Tuning an antibody against the YjdM C-terminal domain

An arginine stands at the end of a strand in this target, just before a short loop of glycine and serine, its long, positively charged side chain flanked along the backbone by a valine and that loop. The protein is a bacterial YjdM C-terminal domain-containing protein, and the binder was an antibody Fv, altered one substitution at a time by a script. Every structure and outcome here was computed, so binding is predicted and never measured.

Target sequence: MAEDRRVWKDAFGNELKDGDSVTAIKDLKVRGSSSVVKVGTKVKNIRLSEGDHDIDCKIEGFGAMQLKSEYIKKA

Starting antibody: VH: QVQLVQSGAEVKKPGASVKVSCKVSGYTLTDLNTHWVRQAPGKGLEWMGGFYSVDDIIIYAQKFQGRVTMTEDTSTDTAYMELSSLRSEDTAVYYCATEPTDDDEELSDVPWGRGTLVTVSS VL: QSALTQPPSASGSPGQSVTISCTGTSSDDGRIGDVSWYQQHPGKAPKLMIYEVSKRPSGVPDRFSGSKSGNTASLTVSGLQAEDEADYYCSSDAGLDDLIVFGTGTKVTVL

This is the structural model for those sequences.
Amino acid sequence: MAEDRRVWKDAFGNELKDGDSVTAIKDLKVRGSSSVVKVGTKVKNIRLSEGDHDIDCKIEGFGAMQLKSEYIKKA
Amino acid sequence: QVQLVQSGAEVKKPGASVKVSCKVSGYTLTDLNTHWVRQAPGKGLEWMGGFYSVDDIIIYAQKFQGRVTMTEDTSTDTAYMELSSLRSEDTAVYYCATEPTDDDEELSDVPWGRGTLVTVSS
Amino acid sequence: QSALTQPPSASGSPGQSVTISCTGTSSDDGRIGDVSWYQQHPGKAPKLMIYEVSKRPSGVPDRFSGSKSGNTASLTVSGLQAEDEADYYCSSDAGLDDLIVFGTGTKVTVL
Repeated sequence: MAEDRRVWKDAFGNELKDGDSVTAIKDLKVRGSSSVVKVGTKVKNIRLSEGDHDIDCKIEGFGAMQLKSEYIKKA
Repeated sequence: QVQLVQSGAEVKKPGASVKVSCKVSGYTLTDLNTHWVRQAPGKGLEWMGGFYSVDDIIIYAQKFQGRVTMTEDTSTDTAYMELSSLRSEDTAVYYCATEPTDDDEELSDVPWGRGTLVTVSS
Repeated sequence: QSALTQPPSASGSPGQSVTISCTGTSSDDGRIGDVSWYQQHPGKAPKLMIYEVSKRPSGVPDRFSGSKSGNTASLTVSGLQAEDEADYYCSSDAGLDDLIVFGTGTKVTVL
């Protein structure tokens, strides 16, 4: 059986796994809202996804979210 | 002028999935935030989630988390909403609606699709 | 999450004004956020009438106006016309659990 699997990495090359905690490395803006995910926001218990939006998470005030691993750093 | 063309009506059985499309013309999809809103017969509007293009973020309403997936194909300027594990209470008209990502851009048109009826019945 | 509360109905004669309230469950510091208002005629998609509390999209007449105070937004339709008979929904980006929440809807009848 092939052992190839995708390796998910944060913006700095650190390997990510389900359940990791990460932080935002930039402000992530949502137009039409007064809320943004500020740089440094900590996000716990992420799930990895095979799609282009490779991080599933939940952020208080925003709900369930999918974002790209290039915008986060492993805590 | 932005135009939104949605896929046709669908009839599904409980437990199935449905994928509704929304083709955008008159704008590049990546310059828009795209929302999905549903309305059960005789009921109000219910926000399902949105695709926010500036920082490439997808946000789902808590009620649909785990059952909804929103994707976009920028080569065809088409947004998609897929809802899985359908139940009879998912019978509704599903709308796509867009807004420019540029905060300074005046809204001149109401960019809602005409809706896609999804009927879930055994 | 609870929908924003709107009166179920409102009515007025042609030329009169009606005002529709939209109240969130959040009580903090104008936490109702950016409010939009939508008009929906039977069998049609909603149409945006007001965004960012008080701004009108191009093509929406100035007899439609929006405001907010605290946790309550208002839509006022002045110079009421027969075509204003429709359902009206507010939305807010200040939801407690969800980013966006809609109101319960108000049926406006022109007498």

Numbering runs sequentially along each chain, without a standard antibody scheme. The starting design leaned on CDR-H2. Heavy-chain I57 and I59 covered the target's L28, V30, F62 and M65, while heavy-chain D55 and D56 paired with target K26 and K68. Heavy-chain I58 and Y60 made backbone hydrogen bonds to target Q66 and A64. From CDR-H3, D103 formed a salt bridge with the arginine, R31.

The first variant, heavy-chain E99D, ranked about the same as the start. The glutamate had only grazed target R31, whereas the shorter aspartate formed a salt bridge with it. That contact brought no clear advantage, and the starting design remained the running best.

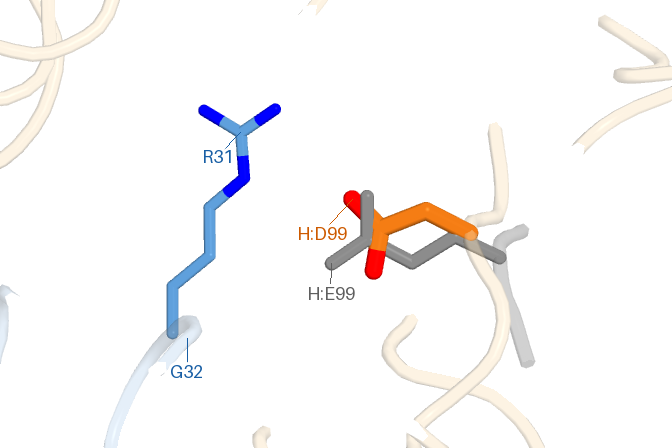
Heavy-chain E99D near target R31 and G32, with the old side chain in gray, the new one in orange and target residues in blue. The close-ups each come from a single predicted structure, whose polar contacts are dashed; a bond that most other predictions lack is treated as absent in the text.

Heavy-chain D102Y was expected to hurt. The aspartate in CDR-H3 had been at the fringe of target R31, and with tyrosine the model could not place the antibody confidently. Removing a negative charge near an arginine may have mattered, though so faint a contact explains little.

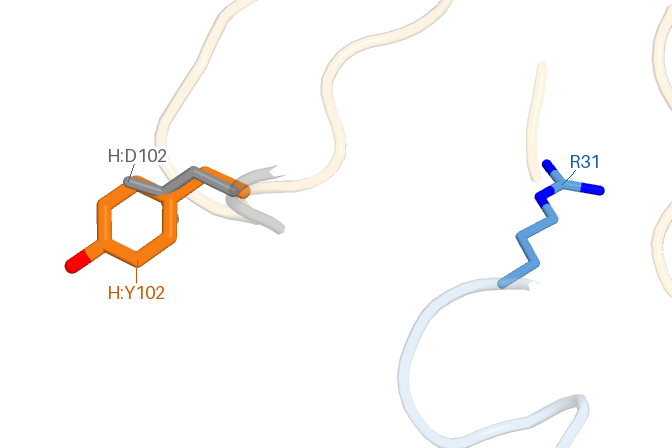
Heavy-chain D102Y beside target R31.

With heavy-chain I57S, the design ranked far worse. Isoleucine had rested against target L28 and M65, and the serine variant had no reliable pose. A small, polar side chain is probably a poor cover for those greasy neighbors.

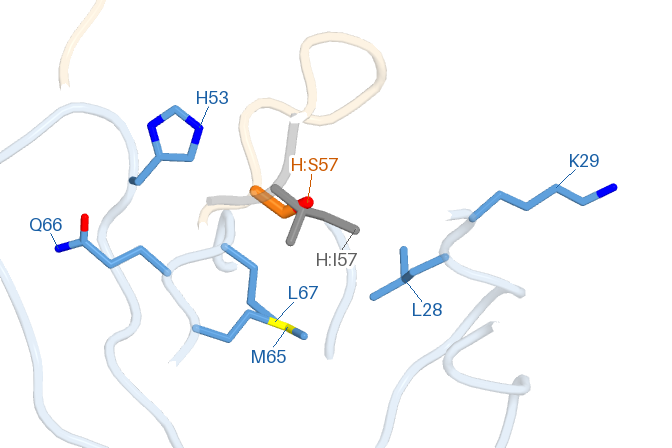
Heavy-chain I57S, laid onto the earlier design's pose, with target L28, K29, H53, M65, Q66 and L67.

Heavy-chain I59F was predicted to be a weaker binder. The isoleucine had nestled among target V30, F62 and M65, while phenylalanine left the binding mode uncertain. Both are hydrophobic, so the trouble was likely size or shape, with a rigid ring ill suited to the space.

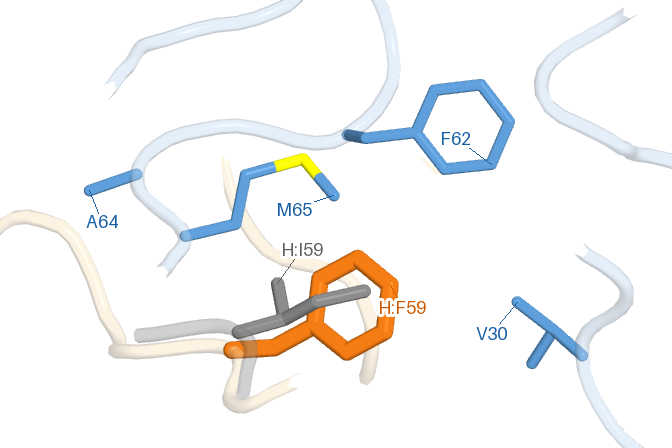
Heavy-chain I59F among target V30, F62, A64 and M65.

Light-chain G33I ranked better and became the running best. Neither glycine nor isoleucine at this CDR-L1 position held a steady contact with the target, but light-chain I100 now lay against target R31. The effect was presumably indirect, perhaps through stiffening or nudging the neighboring loops. In this design, heavy-chain D103 paired with target K29 instead of R31.

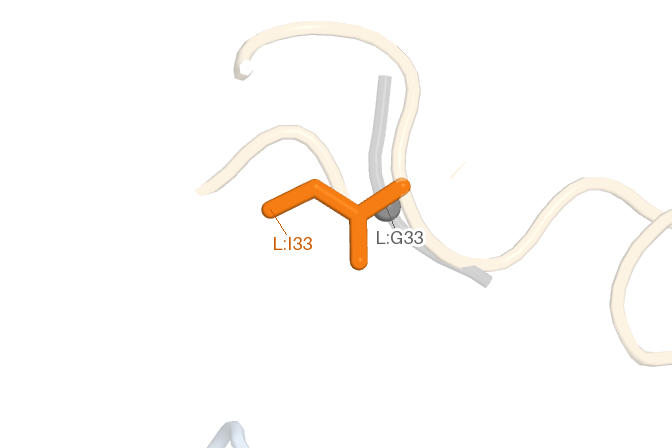
Light-chain G33I, with no target residue close enough to be drawn.

On that new background, heavy-chain D103W was expected to be a much weaker binder. The aspartate had made its salt bridge to target K29 and leaned on G32; with tryptophan, no dependable pose emerged. The substitution removed the charge and added a large ring, and either could have been responsible.

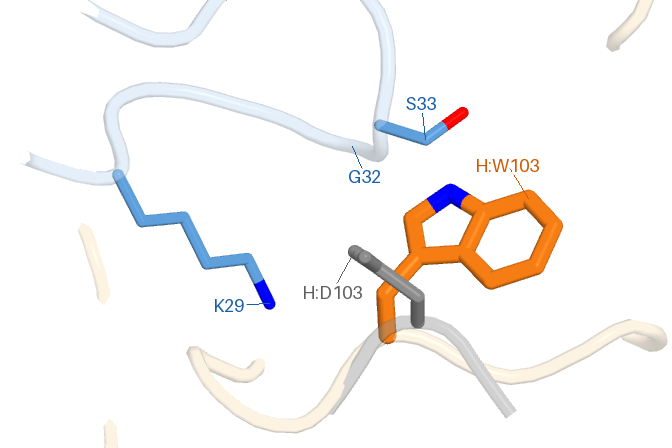
Heavy-chain D103W, laid onto the earlier design's pose, with target K29, G32 and S33.

Heavy-chain D103G ranked worse than the running best. Glycine kept no lasting hold on the target, and the backbone hydrogen bond from heavy-chain T101 to target K29 disappeared too. Since glycine adds no bulk, crowding alone could not explain both results at this position. The acid itself seemed useful.

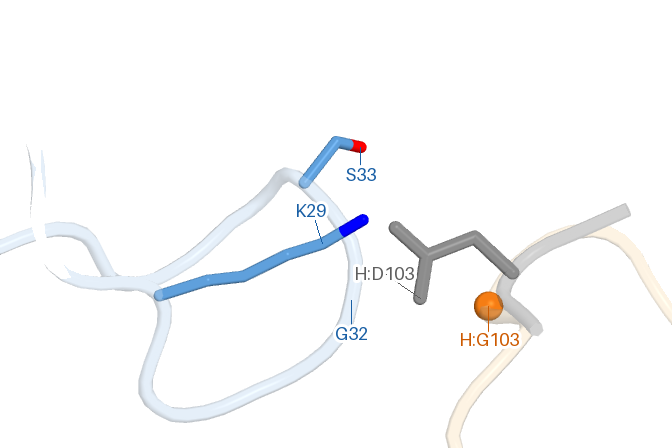
Heavy-chain D103G near target K29, G32 and S33.

The substitution heavy-chain D55N was expected to hurt badly. Aspartate had formed a salt bridge with target K26, touched L28 and hydrogen-bonded to the backbone of K29. The asparagine variant could not be placed with confidence. Asparagine is nearly the same size but neutral, so it probably gave up the salt bridge while offering nothing in return.

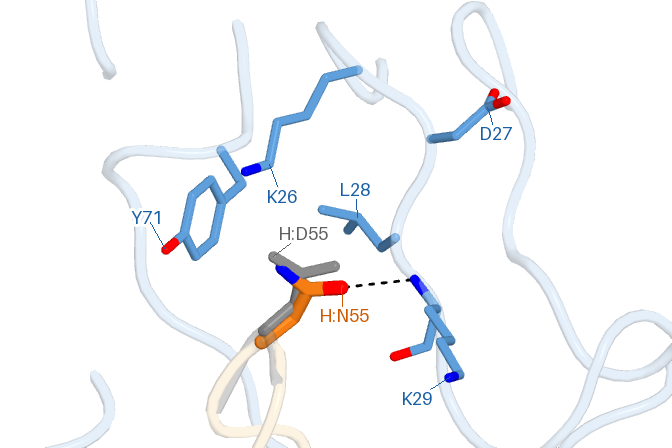
Heavy-chain D55N with target K26, D27, L28, K29 and Y71.

Light-chain L96M left the ranking essentially unchanged. The leucine in CDR-L3 had only brushed target G61, and methionine made no persistent contact. Exchanging similar hydrophobic side chains at the margin apparently mattered little, and leucine stayed.

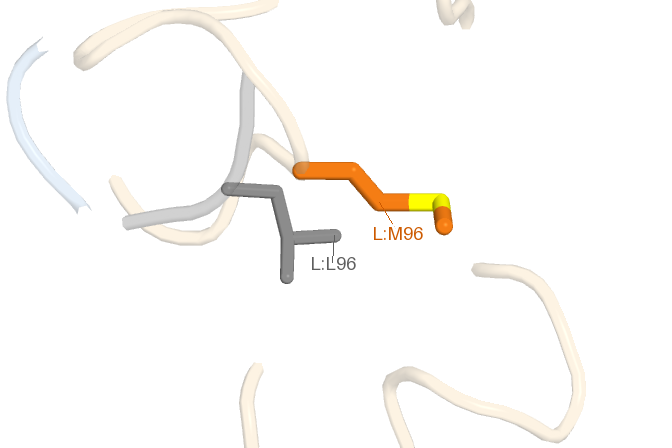
Light-chain L96M, with no target residue near enough to show.

Next door, light-chain G95Y ranked far worse. Glycine had been just within reach of target G61, and tyrosine found no steady partner. Elsewhere, light-chain D34 gained a hydrogen bond to target S34 and light-chain L99 met V30, so the contacts do not account for the drop. The loop may depend on glycine's small size or backbone freedom.

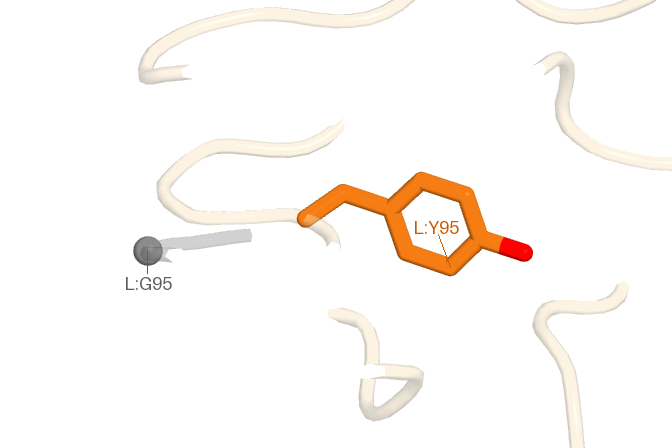
Light-chain G95Y, with the old binder laid onto the new pose and no target residue in drawing range.

Light-chain D97W was expected to be a stronger binder, and it joined G33I in the running best. Aspartate had hardly reached target G63, whereas tryptophan spread across K58, I59 and E60. Light-chain L96 gained contact with target E60 and a backbone hydrogen bond with G61, and light-chain L99 settled against R31. An indole ring can cover the hydrocarbon stems of charged residues, which may have helped seat the whole loop.

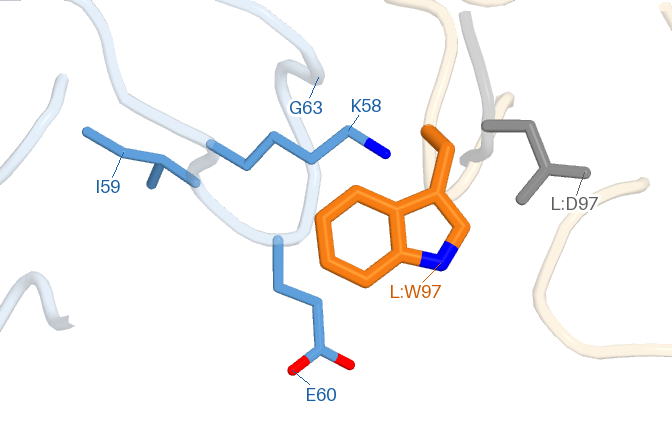
Light-chain D97W with target K58, I59, E60 and G63.

Heavy-chain E99Y ranked much worse. By this stage the glutamate was making a salt bridge with target R31, and replacing it with tyrosine left no trustworthy pose. Given that aspartate had been tolerated earlier, the position appeared to want a negative charge, little bulk, or both.

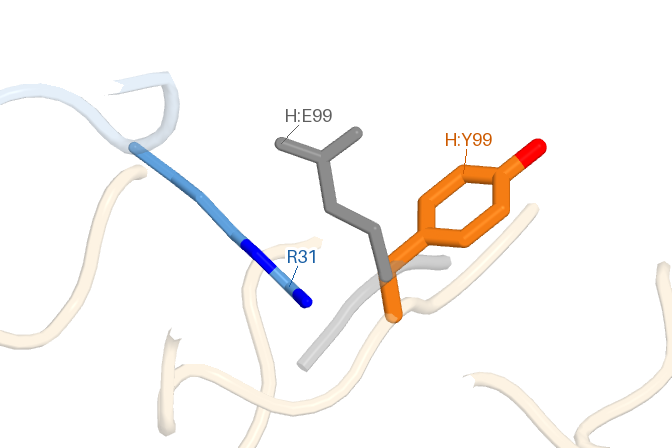
Heavy-chain E99Y beside target R31.

For light-chain L99I, the prediction was a weaker binder. Leucine had lain against target V30, R31 and F62, but isoleucine retained only V30. The two are isomers, and branching closer to the backbone probably cost the reach needed to fill this spot.

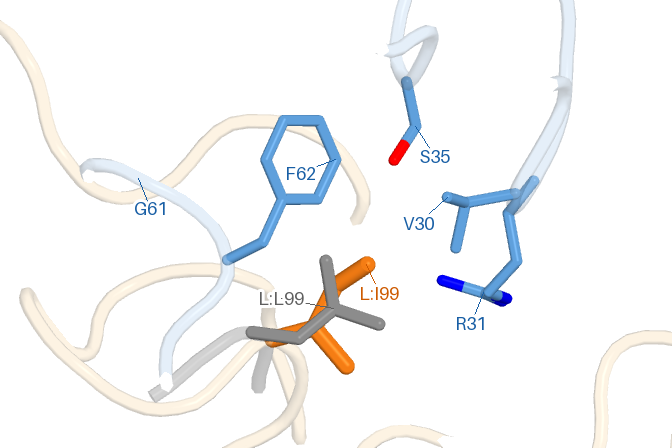
Light-chain L99I with target V30, R31, S35, G61 and F62.

Heavy-chain D103L was expected to hurt considerably. The salt bridge to target K29 vanished, and leucine merely skimmed G32. Heavy-chain T101 lost its backbone bond to K29, and light-chain L96 let go of target E60 and G61. With large, tiny and mid-sized neutral replacements all faring worse, the missing charge was the simplest common explanation.

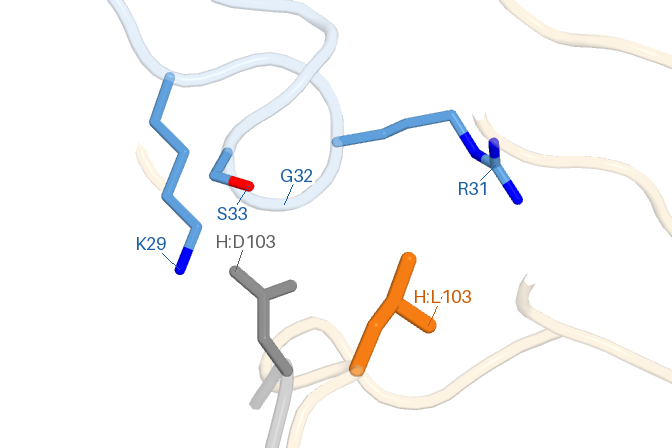
Heavy-chain D103L near target K29, R31, G32 and S33.

In CDR-H1, heavy-chain N33W ranked far below the running best. Asparagine had scarcely touched target V30 and R31, while tryptophan pressed along K29, V30, R31 and G32. However, the bond from heavy-chain T101 to K29 was lost, as was the contact between light-chain L99 and R31. The ring seems to have won its surface by displacing better partners.

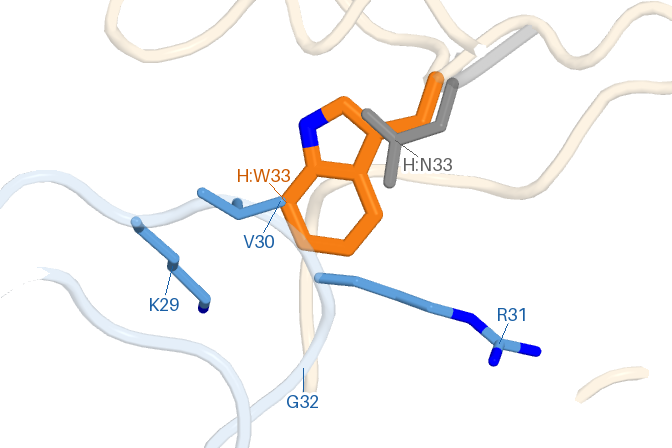
Heavy-chain N33W against target K29, V30, R31 and G32.

Light-chain L99W was predicted to bind much more weakly. Where leucine had fitted against target V30, R31 and F62, tryptophan gave no settled pose. It was probably too large, and together with the isoleucine result this suggested a space particular about shape.

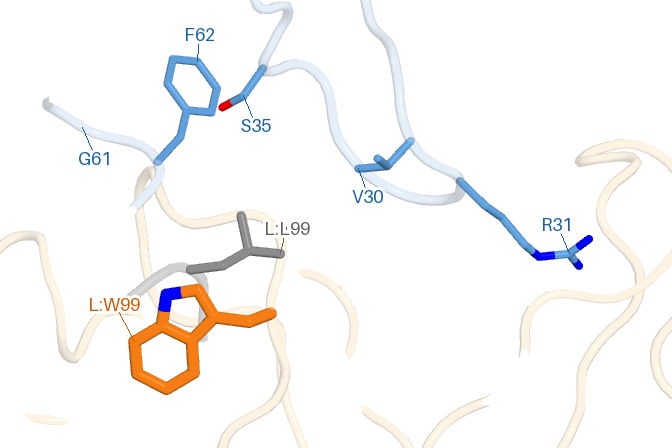
Light-chain L99W with target V30, R31, S35, G61 and F62.

Heavy-chain D55Y ranked far better and took over as the running best. The aspartate's salt bridge to target K26 and hydrogen bond to K29 gave way to a ring lying against K26, L28, K29 and Y71. Light-chain L99 gained a backbone hydrogen bond with target F62, although heavy-chain V54 lost touch with K29 and heavy-chain I57 with L28. The charge was therefore dispensable here. Tyrosine plausibly repaid its loss by covering broad nonpolar surface, which asparagine could not do.

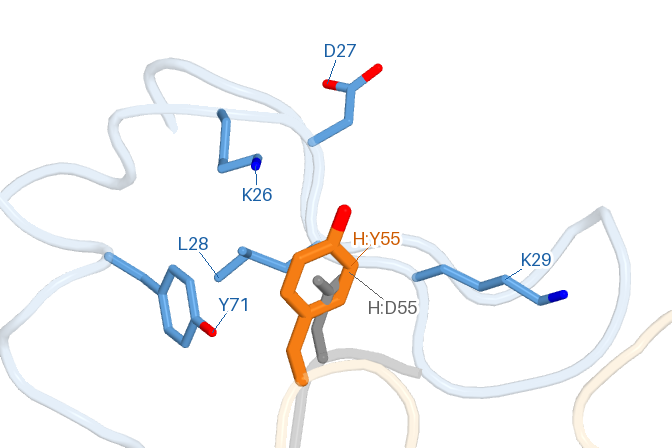
Heavy-chain D55Y with target K26, D27, L28, K29 and Y71.

That last variant was the best overall. It carried light-chain G33I, light-chain D97W and heavy-chain D55Y, ranked far better than the start, and had a confidently predicted interface.

Final antibody: VH: QVQLVQSGAEVKKPGASVKVSCKVSGYTLTDLNTHWVRQAPGKGLEWMGGFYSVYDIIIYAQKFQGRVTMTEDTSTDTAYMELSSLRSEDTAVYYCATEPTDDDEELSDVPWGRGTLVTVSS VL: QSALTQPPSASGSPGQSVTISCTGTSSDDGRIIDVSWYQQHPGKAPKLMIYEVSKRPSGVPDRFSGSKSGNTASLTVSGLQAEDEADYYCSSDAGLWDLIVFGTGTKVTVL

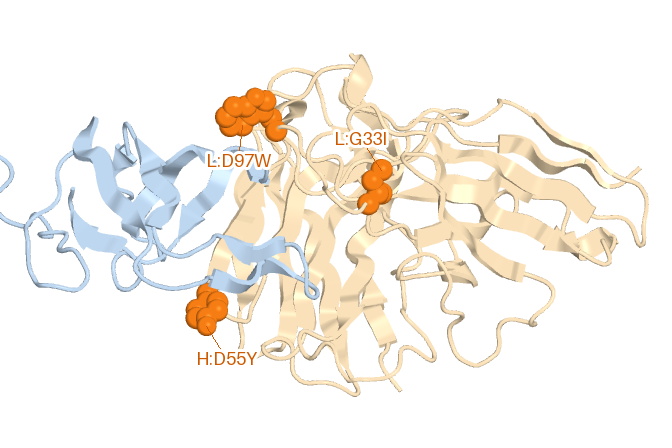
The final complex, with the target in pale blue, the antibody in pale orange and side chains that differ from the start as orange spheres.

The predictions favor a binder that meets the target's K29 and R31 with acids, supplied here by heavy-chain D103 and E99, with light-chain D93 also pairing with R31. The hydrophobic strip of target V30, F62 and M65 suits well-fitted aliphatic side chains: isoleucine at heavy-chain 57 and 59, and leucine at light-chain 99. Aromatic rings are favored on the flanks, with heavy-chain Y55 over target K26, L28, K29 and Y71, and light-chain W97 over K58, I59 and E60. Isoleucine at light-chain 33 appears to help without touching the target. The backbone bonds to target A64 and Q66, and the grip of heavy-chain D56 on H53 and K68, were present at both start and finish, though never tested directly.

The same predictions argue against neutral replacements for heavy-chain D103, against small polar residues at heavy-chain 57, and against asparagine at heavy-chain 55. They also disfavor rings at heavy-chain 33, 59, 99 and 102 and at light-chain 95 and 99, most of which lie near target V30 and R31, where fit and charge seem to count for more than added surface.